# Mutating a minibinder against a histidine phosphatase family protein

Target, a histidine phosphatase family protein from Bacteroidales: MIQTTHLILTRHGETLENRQGIMQGHMPGTLSPLGIQQARDLADRLKEEKMDAIVCSDLARSYDTAKIVGDSRGLEPRPVALLREIDWGKYAGGKLAAIDWTRLPEGCETLENLMGRARKFMAWVCKEYPGRQVLVVGHGAIDRAILACWEGKTAMEMAEMPIMQNTSFIRLNLKIGYDTRTWG

Starting minibinder: MILIRDDHFVVLVDVGPDDRNTLFVVVVDTDMPESDIQDVIVRKAKAQGVTLRKSQLMIMADEDFLRLIELV

All structures and outcomes described here were computed, not measured.

## 1. Asp62Lys

The starting design served as the first reference, the best design so far. Its Asp62, in helix 2, only grazed target Thr182. In silico, the Asp62Lys variant's affinity declined sharply. No reliable binding pose emerged, and so faint an original contact did not explain the loss.

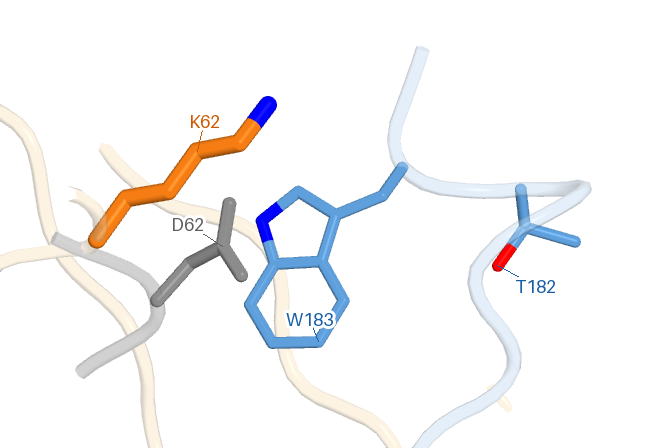
Asp62Lys near target Thr182 and Trp183, with the old side chain gray, the new one orange and target residues blue. Only one of the repeated predictions is pictured each time, with dashes for its possible hydrogen bonds; only those that persist from model to model count as bonds in the text.

## 2. Asp62Ser

The same aspartate, beside target Thr182, next became a small, neutral serine. This form of the binder was predicted to grip far less tightly than the reference. It too could not be placed with confidence. Both substitutions removed a negative charge, which may have stabilized the binder's helix.

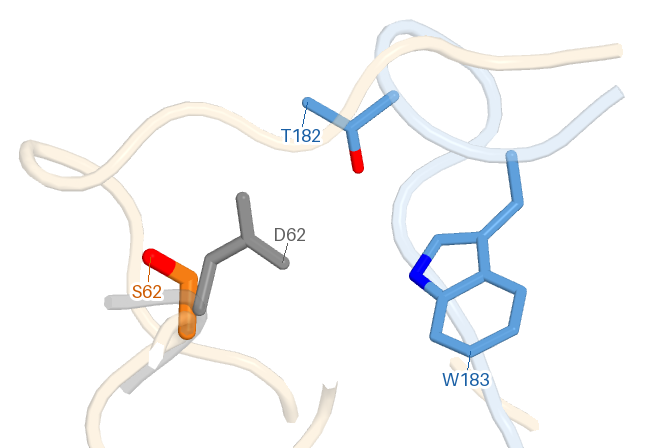
Asp62Ser, laid onto the reference pose, near target Thr182 and Trp183.

## 3. Phe24Gln

Phe24, in binder strand 3, rested against target Lys175. Phe24Gln yielded a much looser binder in the prediction. Glutamine scarcely reached the lysine, and binder Leu12 lost its backbone pairing with target Tyr178, although binder Asp14 gained a salt bridge to target Lys175. The ring probably offered a better surface for the lysine's hydrocarbon stem.

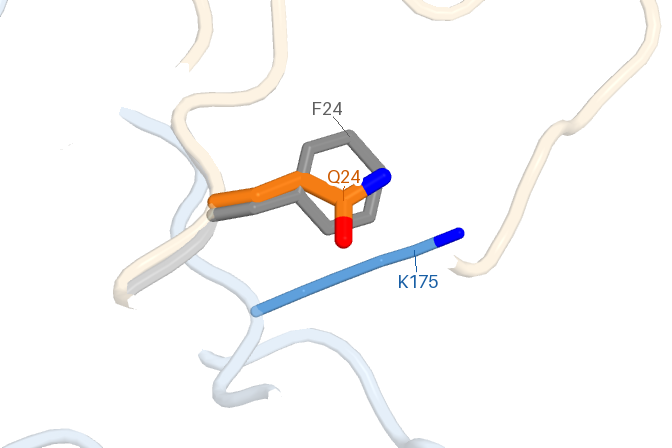
Phe24Gln beside target Lys175.

## 4. Val11Leu

Val11, in binder strand 2, lay against target Tyr178 and Asp179. With Val11Leu, the modelled grip neither tightened nor loosened, and the reference was kept. Leucine touched target Gly177 and Tyr178, while binder Val26 lost its contact with that glycine, suggesting an even trade.

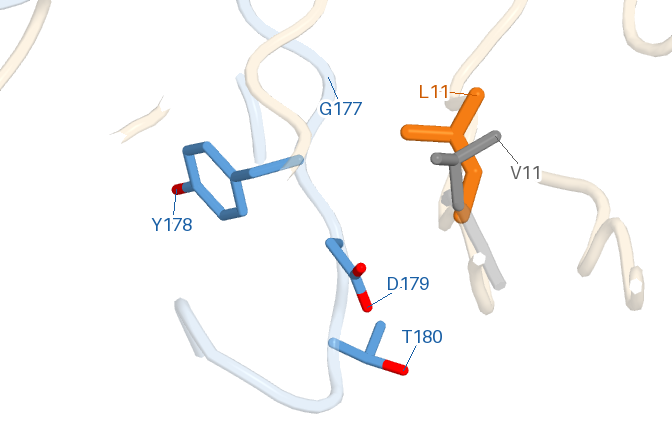
Val11Leu beside target Gly177, Tyr178 and Asp179.

## 5. Phe24Asp/Asp29Glu

Binder Phe24 contacted target Lys175, and the backbone of binder loop residue Asp29 hydrogen-bonded to target Arg181. The double mutant's computed affinity fell far below that of the reference. Its pose was uncertain. Removal of the ring was a plausible cause, given step 3, but the two mutations were not separated.

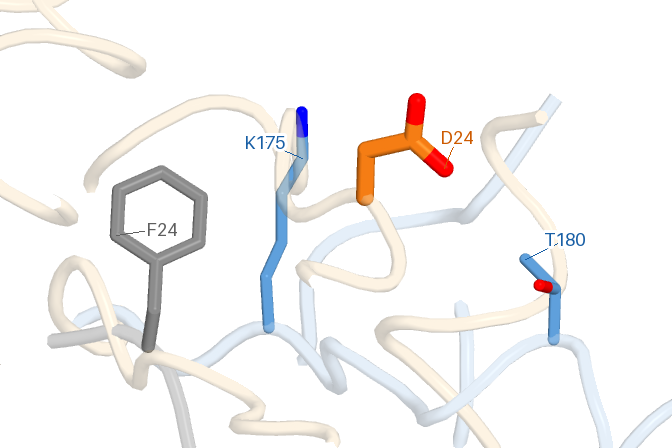
Phe24Asp, laid onto the reference pose, with target Lys175 and Thr180.

## 6. His8Arg/Leu23Gln

The backbone of binder His8 bonded to target Arg181, while Leu23, in binder strand 3, nestled against target Trp150 and Leu174. The His8Arg/Leu23Gln form was predicted to hold the target much less tightly. Arg8 preserved the backbone bond. Gln23 hydrogen-bonded to the backbone of target Cys149 and Trp150 but left Leu174, so the polar bonds may not have repaid the lost hydrophobic contact.

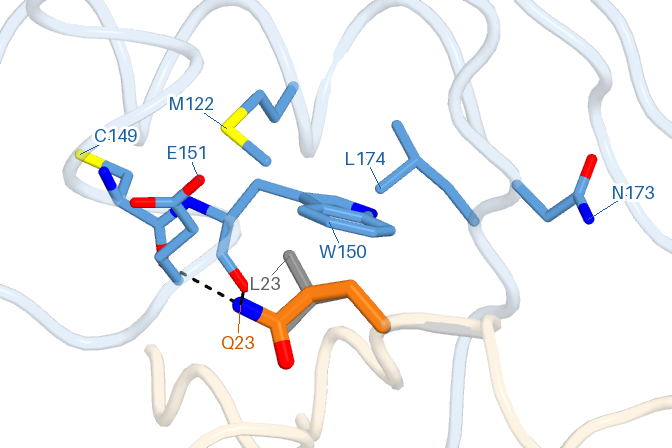
Leu23Gln among target Cys149, Trp150 and Leu174.

## 7. Leu23Pro/Met58Phe

Binder Leu23 also paired its backbone with target Asn173 and Lys175, and Met58, in binder strand 4, touched target Arg119 and Met122. Leu23Pro/Met58Phe gave a far looser predicted binder. No dependable pose was found. Proline lacks an amide hydrogen and could have broken the strand pairing, though the bulky phenylalanine may have contributed.

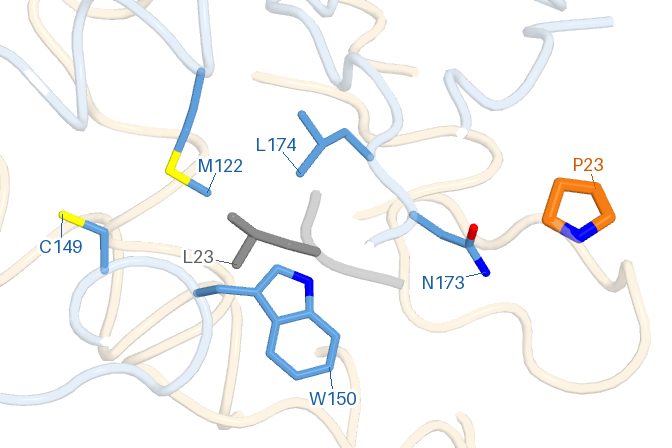
Leu23Pro, laid onto the reference pose, near target Trp150, Asn173 and Leu174.

## 8. Val26Asn

Val26, in binder strand 3, sat against target Gly177. With asparagine there, the predicted grip loosened greatly. The complex could not be modelled confidently. Valine favors an extended backbone much more than asparagine does, so the mutation may have destabilized the pairing strand.

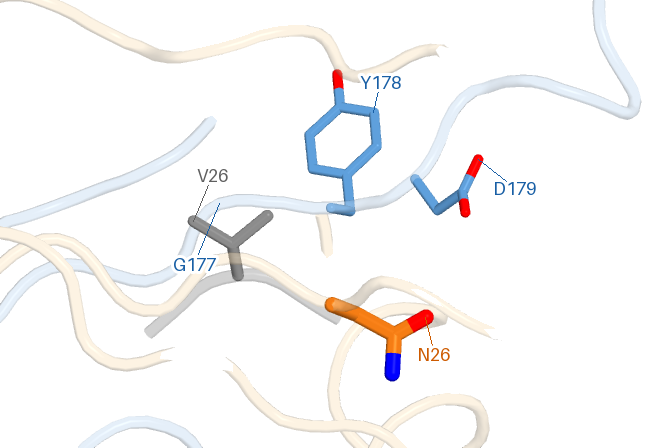
Val26Asn near target Gly177, Tyr178 and Asp179.

## 9. Ile59Trp/Phe65Trp

The backbone of binder Ile59 bonded to target Arg119, and Phe65, in binder helix 2, fitted against target Ala123, Lys127 and Ile176. In silico, affinity dropped steeply with tryptophan at both positions. The binding geometry was unresolved, but either large ring might have overcrowded its site.

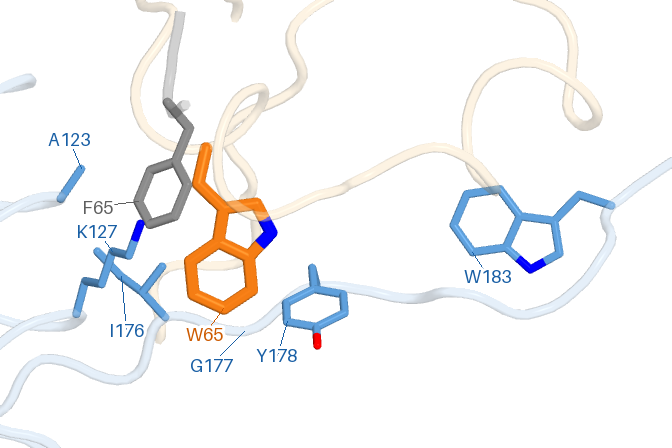
Phe65Trp near target Ala123, Lys127 and Ile176.

## 10. Val10Lys/Val25Tyr

Val10, in binder strand 2, paired with target Thr180, and Val25, in binder strand 3, contacted target Ala123, Cys126 and Ile176. The mutated form was expected to grip far less tightly. Both positions stayed paired, but Tyr25 exchanged target Cys126 for Met122, and binder Ile59 lost its bond to target Arg119. Tyrosine may have been too large, and lysine unwelcome near target Arg181.

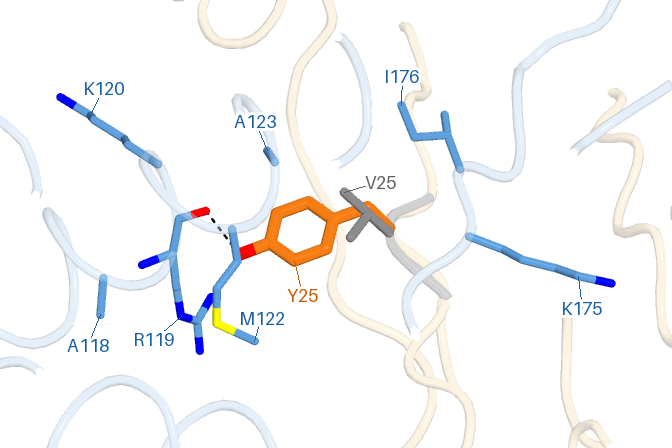
Val25Tyr among target Met122, Ala123 and Ile176.

## 11. Leu23Lys/Val28Tyr

In binder strand 3, Leu23 touched target Trp150 and Leu174, while Val28 just brushed target Asp179. Leu23Lys/Val28Tyr yielded a looser binder in the model. Lys23 kept both contacts and bonded to the backbone of target Cys149 and Trp150. Tyr28 leaned on target Asp179, which binder Val11 no longer touched, and binder Val72 left target Trp124. These losses, or a charge in hydrophobic surroundings, may have outweighed the gains.

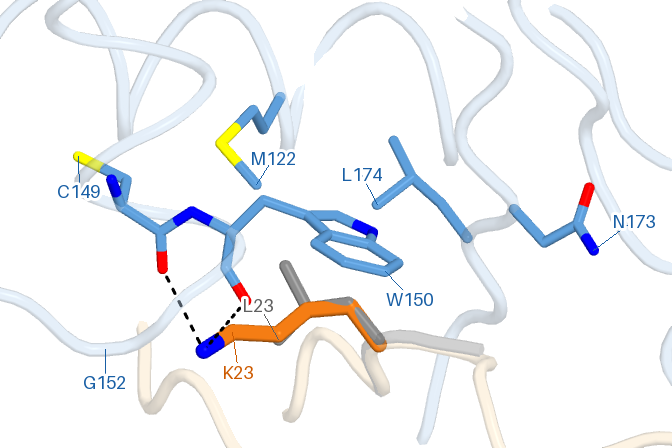
Leu23Lys among target Cys149, Trp150 and Leu174.

## 12. Glu34Tyr

Glu34, in binder helix 1, formed a salt bridge with target Arg119. The computed grip of Glu34Tyr loosened drastically. No trustworthy pose remained. Neutral tyrosine cannot form that bridge, which suggested that the charge pair was an important anchor.

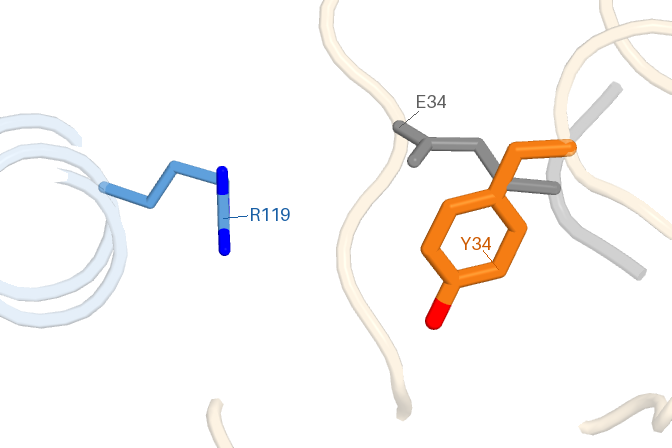
Glu34Tyr near target Arg119.

## 13. Val10Asp/Val13Met

In binder strand 2, Val10 paired with target Thr180, whereas Val13 made no lasting target contact. In silico, this variant's affinity improved, and it became the reference. Asp10 retained the pairing and added a salt bridge to target Arg181, which also bonded to the backbones of binder Asp6 and Asp7. Met13 only skimmed target Gly177. The charge pair was the likelier cause, although neither mutation was tested alone.

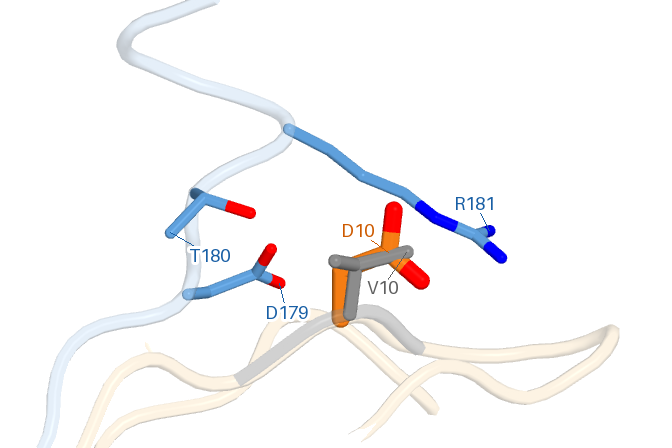
Val10Asp beside target Asp179, Thr180 and Arg181.

## 14. Phe9Arg/Leu23Val

Binder loop residue Phe9 lightly touched target Arg181, and binder Leu23 lay against target Trp150 and Leu174. The Phe9Arg/Leu23Val form was predicted to grip less tightly than the new reference. Val23 kept leucine's partners, but binder Asp6 and Asp7 lost their bonds to target Arg181. Repulsion between the two arginines may have disturbed the loop.

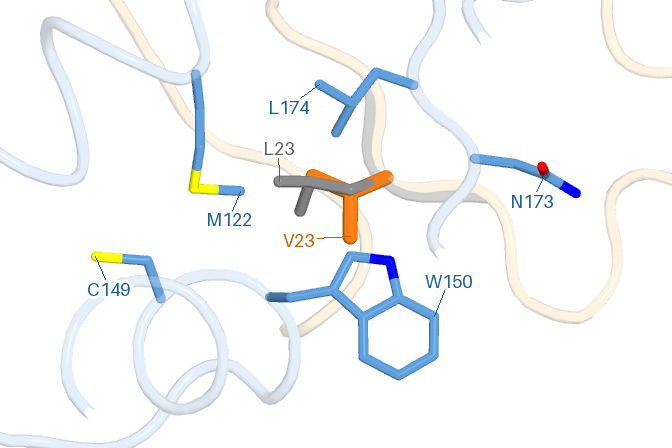
Leu23Val among target Trp150, Asn173 and Leu174.

## 15. Leu66Asp

Leu66, in binder helix 2, had no persistent target contact. Leu66Asp yielded a tighter predicted binder and was carried forward. Asp66 hardly touched target Lys127, but contacts along its helix shifted: the backbone of binder Phe65 bonded to that lysine, binder Ile69 lost contact with it, and binder Leu71 reached target Leu82 and Lys120. Attraction to this basic patch may have reseated the helix.

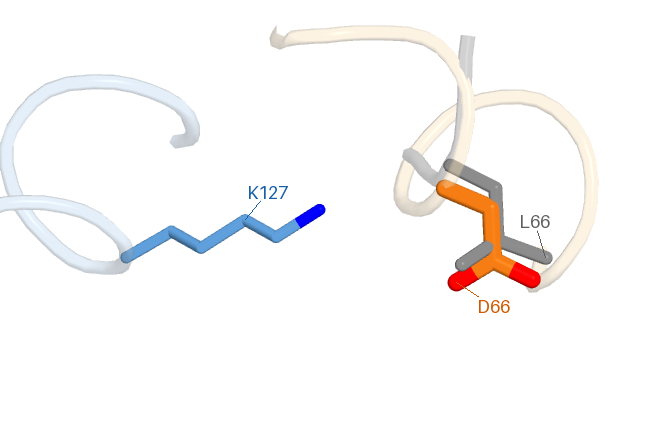
Leu66Asp near target Lys127.

## 16. Asp6Ala/Ile69Asp

Binder loop residue Asp6 bonded through its backbone to target Arg181, and Ile69, in binder helix 2, now lacked a steady partner. The modelled grip of Asp6Ala/Ile69Asp tightened, making it the reference. Ala6 kept the backbone bond, and Asp69 formed a salt bridge with target Lys127. That bridge plausibly outweighed repulsion from nearby target Glu128, though the alanine may also have helped.

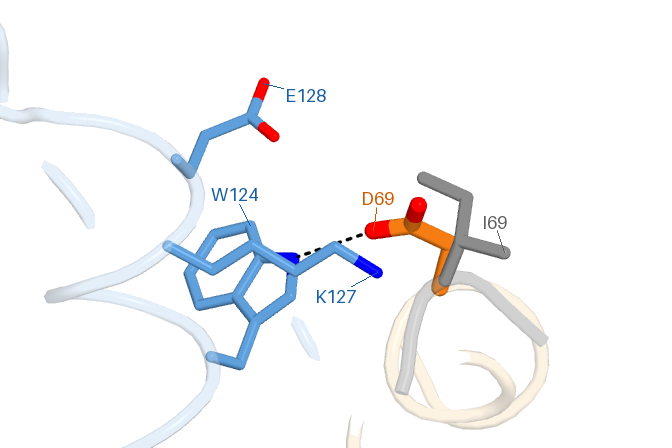
Ile69Asp beside target Trp124, Lys127 and Glu128.

## 17. Leu3His/Phe9Glu

Leu3, in binder strand 1, grazed target Thr180, and binder Phe9 now rested on target Asp179. The double mutant's computed affinity declined relative to the reference. Neither new residue held a target contact, and binder Ala6 and Asp7 lost their bonds to target Arg181. Glutamate may have been repelled by target Asp179, unsettling the loop.

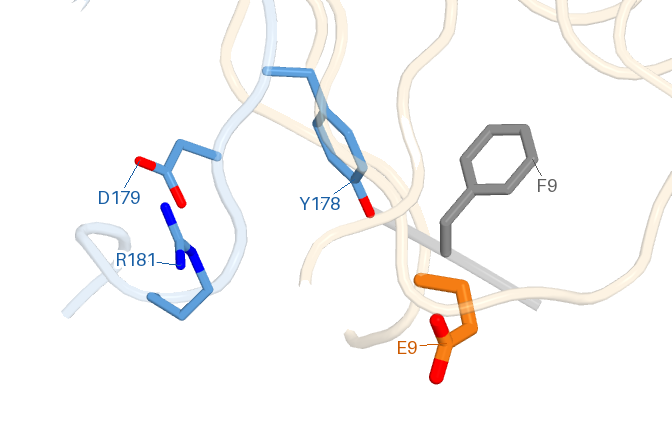
Phe9Glu near target Tyr178, Asp179 and Arg181.

## The final design and what the target wants

The best design came from step 16 and carried Asp6Ala/Val10Asp/Val13Met/Leu66Asp/Ile69Asp. It was predicted to bind far better than the start, with a confidently modelled interface.

Final sequence: MILIRADHFDVLMDVGPDDRNTLFVVVVDTDMPESDIQDVIVRKAKAQGVTLRKSQLMIMADEDFDRLDELV

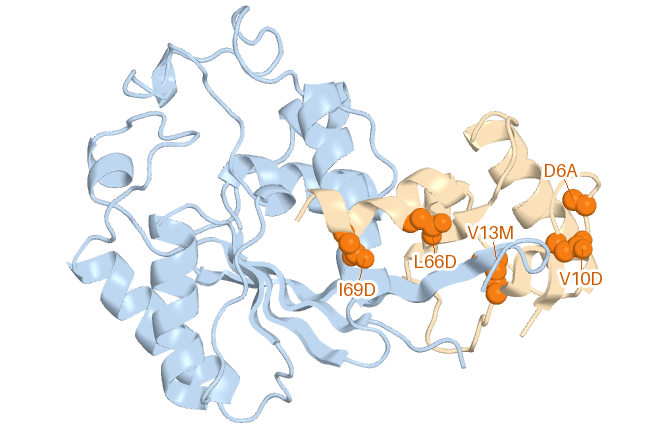
The final complex, with the target pale blue, the binder pale orange and side chains that differ from the start as orange spheres.

The predictions favored backbone pairing with the target segment from Asn173 to Thr180, through binder positions 10, 12, 23, 25 and 27. Around it they favored the original hydrophobic side chains: binder Leu23 against target Trp150 and Leu174, binder Phe24 against target Lys175, and binder Val25 and Phe65 against target Ile176, with strand-forming Val26 retained in the binder. The evidence for positions 23, 25 and 65 came only from double mutations.

They also favored acidic binder residues facing basic target residues: Asp10 with Arg181, Glu34 with Arg119, and Asp69 with Lys127, with binder Asp66 nearby. Binder Asp62 was preferred despite its minimal contact.

The predictions argued against removing the acids at binder positions 34 and 62, or making positions 24 and 26 polar. Less certainly, they disfavored replacing leucine at 23, enlarging 25 or 65, and placing either charge at 9 or a lysine at 10.